# Reshaping a nanobody against ribosomal protein L30e

A glutamate on a β-strand, next to an isoleucine and a valine and flanked by helices, marks this site on archaeal 50S ribosomal protein L30e. All structures and binding effects here came from computer prediction, not experiment.

Target: MVDISRALRTAAKTGSVQFGYKETSDAVSDEEAEAVILARNMPDKHREGVLEAADEHRVPIVEFPGTNVELGPALGEPFSVSAAAILDPGESDILEAAKRSA

Starting nanobody: QVQLVESGGGSVQAGGSLRLSCAASGSVDDIFIMGWFRQAPGKEREGVAALLKRFGTTYYANSVKGRFTVSLDNAKNTVYLQMNSLKPEDTALYYCAAITLLLYNLGDENYYNYWGQGTQVTVSA

Predicted structure:
Amino acid sequence: MVDISRALRTAAKTGSVQFGYKETSDAVSDEEAEAVILARNMPDKHREGVLEAADEHRVPIVEFPGTNVELGPALGEPFSVSAAAILDPGESDILEAAKRSA
Amino acid sequence: QVQLVESGGGSVQAGGSLRLSCAASGSVDDIFIMGWFRQAPGKEREGVAALLKRFGTTYYANSVKGRFTVSLDNAKNTVYLQMNSLKPEDTALYYCAAITLLLYNLGDENYYNYWGQGTQVTVSA
Repeated sequence: MVDISRALRTAAKTGSVQFGYKETSDAVSDEEAEAVILARNMPDKHREGVLEAADEHRVPIVEFPGTNVELGPALGEPFSVSAAAILDPGESDILEAAKRSA
Repeated sequence: QVQLVESGGGSVQAGGSLRLSCAASGSVDDIFIMGWFRQAPGKEREGVAALLKRFGTTYYANSVKGRFTVSLDNAKNTVYLQMNSLKPEDTALYYCAAITLLLYNLGDENYYNYWGQGTQVTVSA
């Protein structure tokens, strides 16, 4: 199984990623996001909002198998991240990596 | 591998109710999402409702919000679709579907990797 954390790090380094619930929701609604990454412990209300926007705009979601304190470092950030938008995957194979079983 | 079996379809007059069931078997612990799709004659298959098994989060197509409710009985690995206030435009073949992958879009059939055979719902005026 391709490591999702490695794929996320590559997207952050070689592409363009935005962090945060509001930034992610806006990127989806503006049709700039190619994918959304959600941490396992994202609050239910915020998760529902992102899911609705992503469905409306046909944006796929990647369920990161860790919490927000693990997703931040996976993206190369020292802070917690509950949601992130991949605007440009760059050299990352994140969507292919996420097609594997949980 | 997962098997999905739908039941509960039938004919009903507009305004009526039906409850569909979808029993999952096999590697059911691998299921991340269970959902319902429908296909009316001459139309593309569309998402109706879905449930994230671990979180209990639900999704509904706008055309069914407030009328349809999806729910899960974990002990039986069975998802239900309660359909109230049925309209003739709800007439369709209804499919149960599942996702066992980390990549998804709740309303997009292309992300669902397991499918039932479908159960017919017919709503007469």

Numbering is sequential along each chain, not by an antibody scheme. Every substitution is in the binder, and each variant was built from and compared with the best design so far.

## Phe55Glu, Leu103Arg, Gly107Glu

CDR2's Phe55 lay against target Arg40 and Arg47. In CDR3, Leu103 touched target Ala98 and Lys99, and Gly107's backbone hydrogen-bonded to target Asp55. Given these substitutions, the model expected greatly diminished binding. No reliable pose emerged, perhaps because charges replaced two hydrophobic contacts and crowded an aspartate.

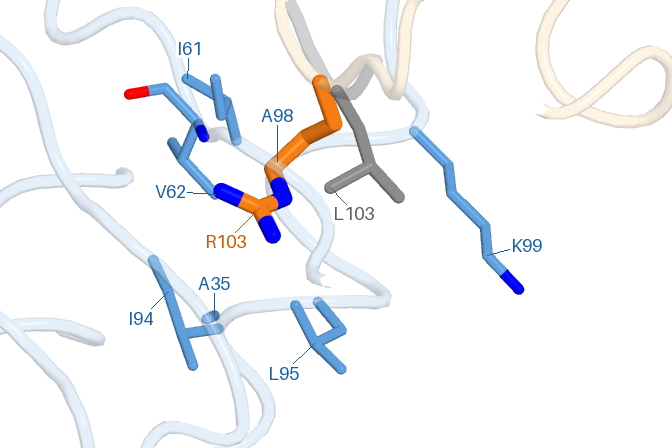
Leu103Arg overlaid on the earlier pose near target Ala98 and Lys99, with the old side chain gray, the new one orange and target residues blue. Here and below, any dashes link polar atoms that lie close in one sampled model; the discussion ignores those that don't recur across predictions.

## Leu52Ile, Tyr104Lys, Asp108Asn

CDR2's Leu52 touched target Leu51, while CDR3's Asp108 had no steady partner. CDR3's Tyr104 covered target Leu51 and Ile61, paired backbones with Ile61 and hydrogen-bonded to Glu63. This trio sharply worsened predicted binding. The complex could not be placed confidently; lysine probably covered that hydrophobic patch poorly.

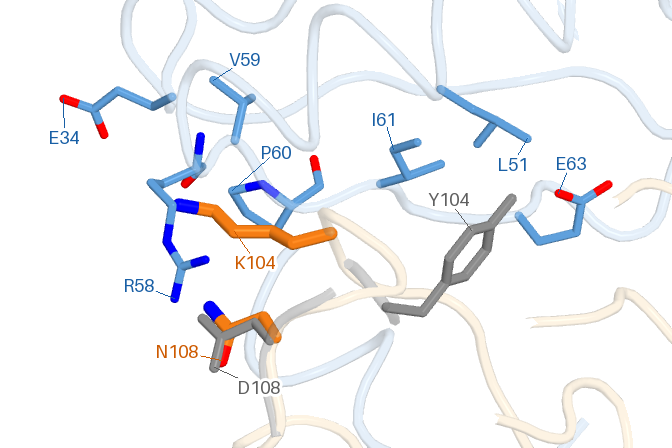
Tyr104Lys and Asp108Asn overlaid on the earlier pose, near target Leu51, Ile61 and Glu63.

## Thr100Met, Leu101Ala, Leu102Ile

In CDR3, Thr100 paired backbones with target Ala102, Leu101 touched target Lys99 and Arg100, and Leu102 made backbone bonds to target Glu63, Ala98 and Arg100. With these substitutions, the modelled complex was about as tight, and they were not kept. Ile102 retained only the Glu63 bond but packed against target Ile4, Val62, Glu63 and Ala98, possibly offsetting the lost bonds.

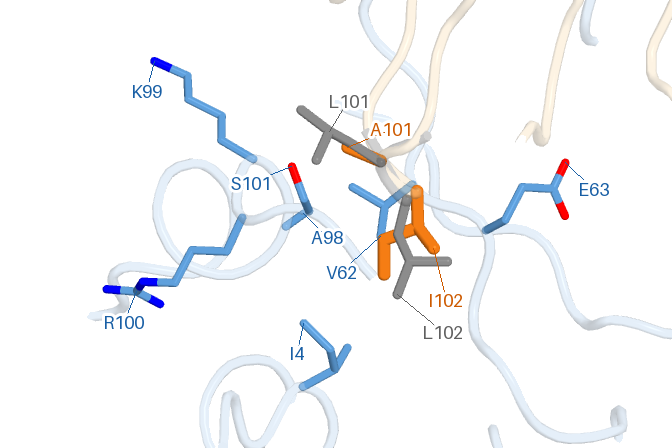
Leu102Ile and Leu101Ala beside target Ile4, Glu63 and Lys99.

## Leu101Asp, Leu103Val

Leu101 rested on target Lys99 and Arg100, and Leu103 on Ala98 and Lys99. What this pair produced was tighter predicted binding, and both were carried forward. Asp101 hydrogen-bonded to the target's Arg100 backbone, and Val103 added contact with target Val62, although some neighbouring backbone bonds disappeared. An acid plausibly suited this basic loop, and valine the strand-like pairing.

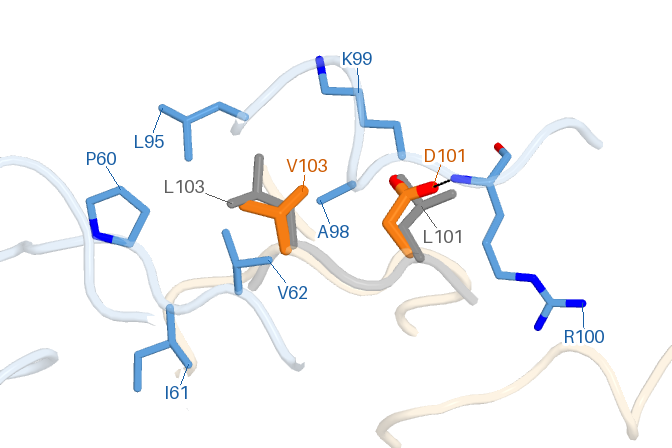
Leu103Val and Leu101Asp beside target Val62, Lys99 and Arg100.

## Leu52Trp, Leu102Met, Val103Glu

Leu52 touched target Leu51, Leu102 bonded to the target's Glu63 and Ala98 backbones, and Val103 sat against Val62, Ala98 and Lys99. Put simply, the substituted binder was predicted to stick far less tightly. No dependable pose formed, with tryptophan's bulk and a partly buried glutamate both suspects.

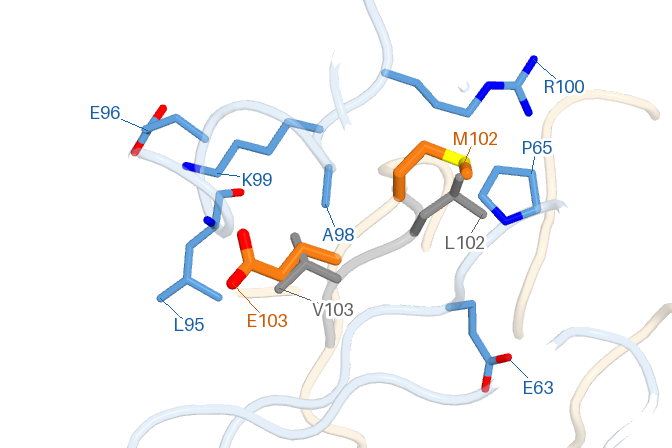
Leu102Met and Val103Glu overlaid on the earlier pose, near target Glu63, Ala98 and Lys99.

## Phe32Tyr, Thr57Gln, Tyr104Lys

CDR1's Phe32 touched target Glu63, CDR2's Thr57 touched target Glu48, and Tyr104 spanned target Leu51, Ile61 and Glu63. Given these changes, the model expected much weaker binding. The pose was again uncertain, casting suspicion on the recurring lysine.

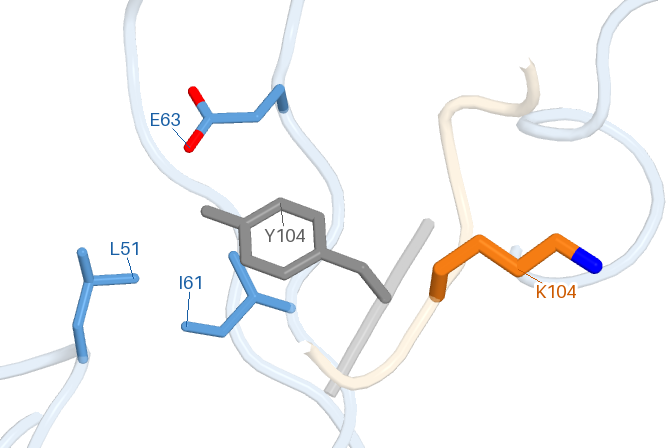
Tyr104Lys overlaid on the earlier pose, near target Leu51, Ile61 and Glu63.

## Phe32Asn, Val103Trp, Asn105Glu

Phe32 met target Glu63, Val103 nestled by target Val62, and CDR3's Asn105 hydrogen-bonded to the target's Ala54 and Val59 backbones. This combination worsened computed binding severely. No convincing pose remained; tryptophan may have been too large, and glutamate cannot donate asparagine's hydrogen bonds.

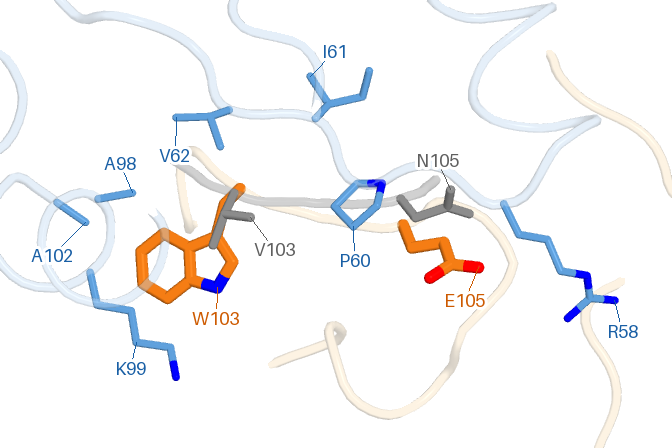
Val103Trp and Asn105Glu near target Arg58, Pro60 and Val62.

## Tyr104Asp, Gly107Val, Tyr111Thr

Tyr104 covered target Leu51 and Ile61, Gly107 bonded to target Asp55, and CDR3's Tyr111 grazed target Pro60. When these were replaced, the predicted complex was far weaker. Its geometry was unresolved, plausibly because aspartate brought a like charge near target Glu63 or valine strained the loop.

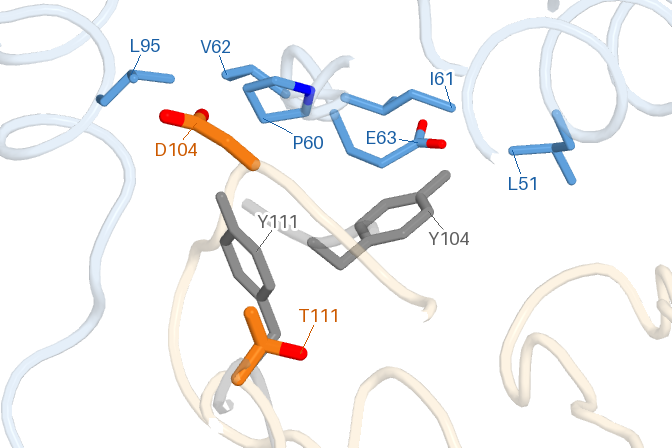
Tyr104Asp and Tyr111Thr overlaid on the earlier pose, near target Pro60, Ile61 and Glu63.

## Asp30Ser, Phe55Tyr, Asn105Val

CDR1's Asp30 brushed target Arg100, Phe55 lay on target Arg40 and Arg47, and Asn105 bonded to target backbone. The result was tighter predicted binding, and all three were kept. Tyr55 added a hydrogen bond to target Glu63, Val105 packed against target Arg58 and Pro60, and Ser30 had no steady contact. Either the hydroxyl or the new packing could have helped.

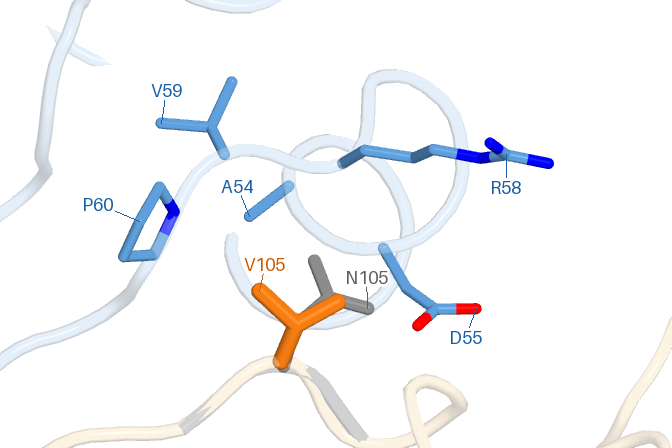
Asn105Val beside target Arg58 and Pro60.

## Leu52Gln, Leu102Gln, Leu106Ser

Leu52 and CDR3's Leu106 both touched target Leu51, and Leu102 lay along target Glu63. The substituted binder was predicted to hold on much less tightly. Gln52 hydrogen-bonded to target Glu63 and Ser106 to target Asp55, but binder Tyr55 and Tyr59 lost their bonds to those same residues. Stripping two leucines from target Leu51 probably cost more than the polar contacts repaid.

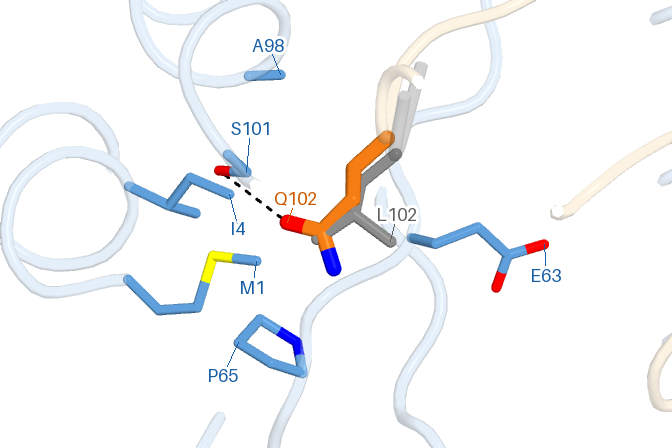
Leu102Gln beside target Ile4, Glu63 and Ala98.

## Asp101Glu, Tyr111Gly

Asp101 leaned on target Lys99, and Tyr111 only skimmed target Pro60. Given this pair, the model expected greatly reduced binding. Glu101 scarcely met Lys99, Gly111 had no steady contact, and binder Tyr55 lost its bond to target Glu63. These modest changes hardly explained the drop, though glycine may have loosened CDR3.

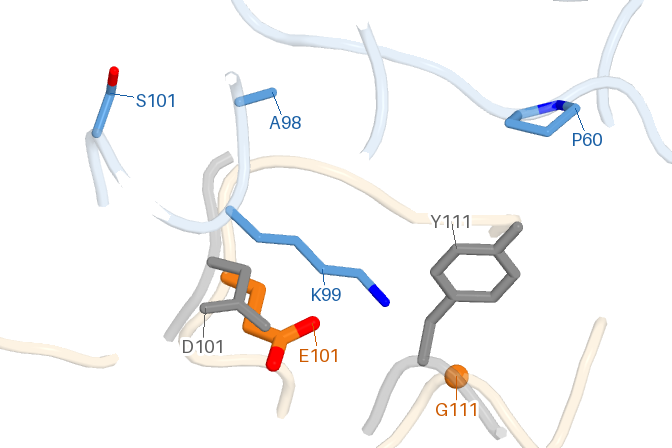
Asp101Glu and Tyr111Gly near target Lys99 and Pro60.

## Asp29Ser, Thr100Val, Leu106Ile

CDR1's Asp29 and CDR3's Thr100 had no steady contacts, while Leu106 touched target Leu51. This set improved predicted binding and was carried forward. Val100 packed against target Arg100 and bonded to it through the backbone, and Ile106 and Val105 settled against target Asp55. Binder Tyr55's bond to target Glu63 vanished, suggesting it was dispensable. The β-branched residues may have steadied the loop.

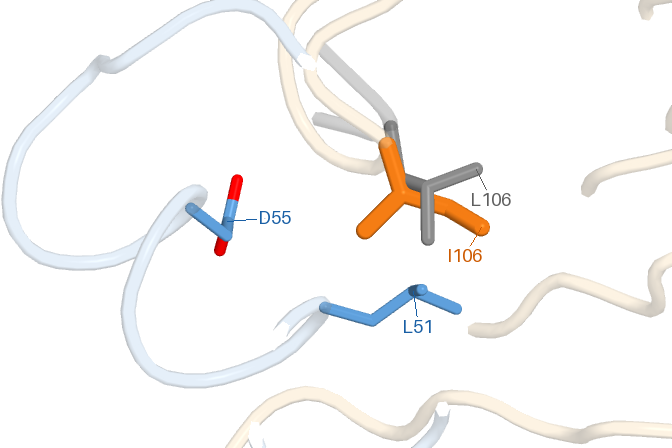
Leu106Ile beside target Leu51 and Asp55.

## Thr57Ile, Tyr104Val, Asp108Ser

Thr57 touched target Glu48, Tyr104 spanned target Leu51, Ile61 and Glu63, and Asp108 grazed target Asp55. With these substitutions, the modelled complex was much weaker. No trustworthy pose appeared, hinting that a small hydrophobe could not replace the tyrosine.

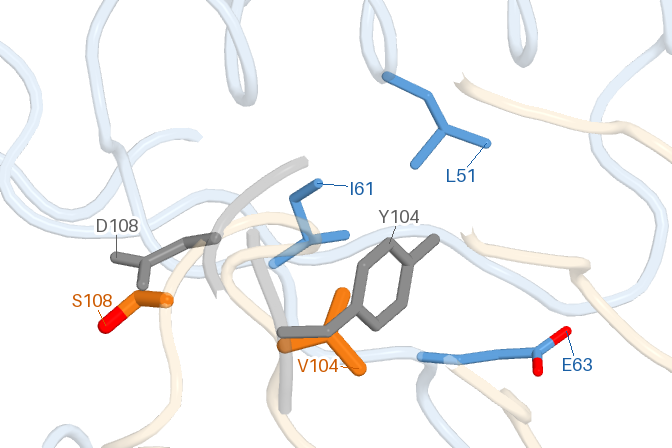
Tyr104Val and Asp108Ser overlaid on the earlier pose, near target Leu51, Ile61 and Glu63.

## Asp101Tyr, Tyr104Trp, Gly107Ile

Asp101, Tyr104 and Gly107 hydrogen-bonded to target Arg100, Glu63 and Asp55, respectively. Replacing them produced far weaker predicted binding. Trp104 kept the packing and backbone pairing, and Ile107 reached target Arg58, but all three of those bonds went. So did a salt bridge from framework Lys65 to target Glu52. Added bulk apparently could not compensate.

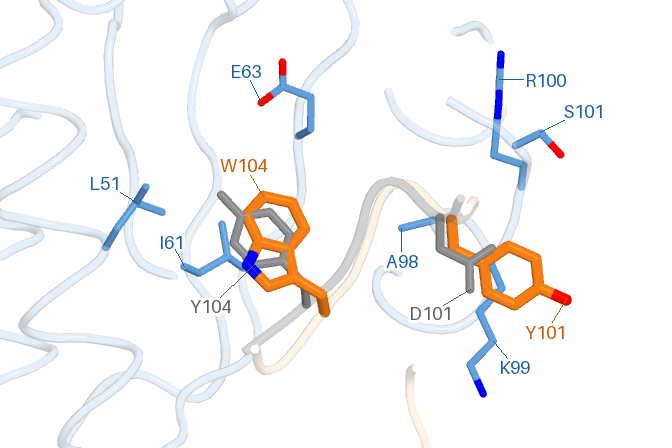
Tyr104Trp and Asp101Tyr beside target Ile61, Glu63 and Arg100.

## Tyr55Pro, Tyr104Phe, Val105Ile

Tyr55 lay on target Arg40 and Arg47, Tyr104 bonded to target Glu63, and Val105 touched target Asp55, Arg58 and Pro60. Put simply, this variant was predicted to stick far less tightly. Ile105 added contact with target Val59, but Pro55 only brushed target Asp44 and Arg47, and Phe104 packed without the Glu63 bond. Either loss could have been responsible.

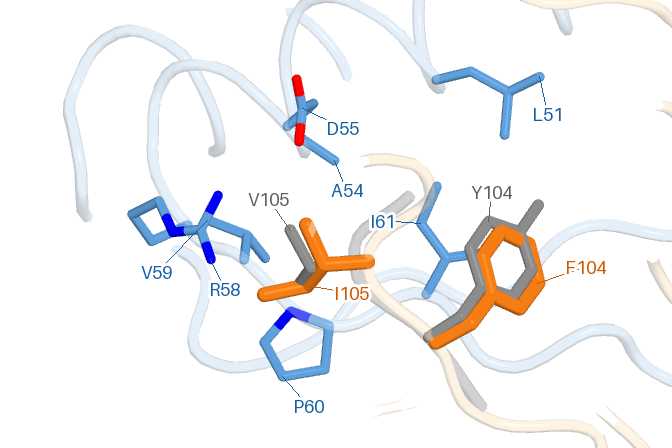
Tyr104Phe and Val105Ile beside target Leu51, Pro60 and Ile61.

## Tyr55Phe, Asn113Asp

Tyr55 rested on target Arg40 and Arg47, while CDR3's Asn113 had no steady partner. Given these substitutions, the model expected diminished binding. Phe55 kept both contacts and Asp113 gained none. Binder Leu102 lost its backbone bond to target Ala98, but the local contacts offered no clear explanation.

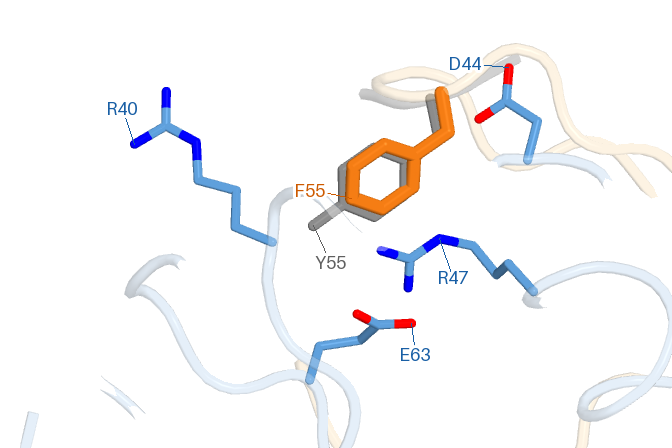
Tyr55Phe beside target Arg40 and Arg47.

## Tyr55Arg, Tyr104Lys, Val105Pro

Tyr55 faced the target's two arginines, Tyr104 paired with target Ile61, and Val105 touched target Pro60. Together the substitutions greatly worsened predicted binding. No credible pose survived; arginine likely met repulsion, and proline may have distorted the paired backbone.

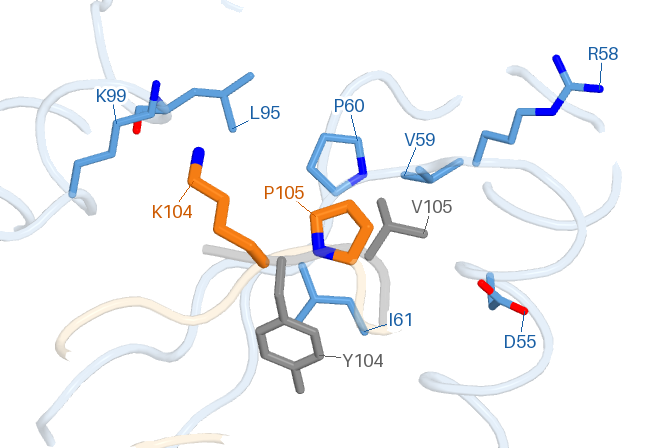
Tyr104Lys and Val105Pro overlaid on the earlier pose, near target Pro60 and Ile61.

## The resulting design

The best design overall carried Asp29Ser, Asp30Ser, Phe55Tyr, Thr100Val, Leu101Asp, Leu103Val, Asn105Val and Leu106Ile. It was predicted to bind far better than the start, with a confidently modelled interface.

Final nanobody: QVQLVESGGGSVQAGGSLRLSCAASGSVSSIFIMGWFRQAPGKEREGVAALLKRYGTTYYANSVKGRFTVSLDNAKNTVYLQMNSLKPEDTALYYCAAIVDLVYVIGDENYYNYWGQGTQVTVSA

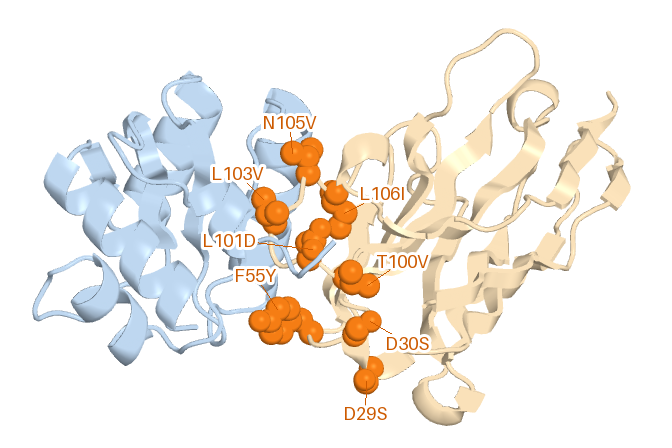
The whole final complex, with the target pale blue, the binder pale orange and the changed side chains as orange spheres.

## What this target wants

The predictions favored a CDR3 lying along the target's strand, with binder Leu102 and Tyr104 pairing backbones with target Glu63 and Ile61. Tyrosine at 104 offered both a ring for target Leu51 and Ile61 and a hydroxyl for Glu63. Every variant replacing it fared far worse, although none changed it alone.

Around that core, the predictions favored compact, branched hydrophobes at binder positions 100, 103, 105 and 106, aspartate at 101 by the target's basic loop, and glycine at 107. In CDR2, they favored leucine at 52 against target Leu51 and an aromatic ring at 55, tyrosine in the best design, against the target's arginines.

They disfavored variants with charge or bulk at binder 103 and 107, polar replacements for the leucines, or a missing ring at 55 or 111. Since substitutions always came in groups, these preferences remain inferences about individual positions.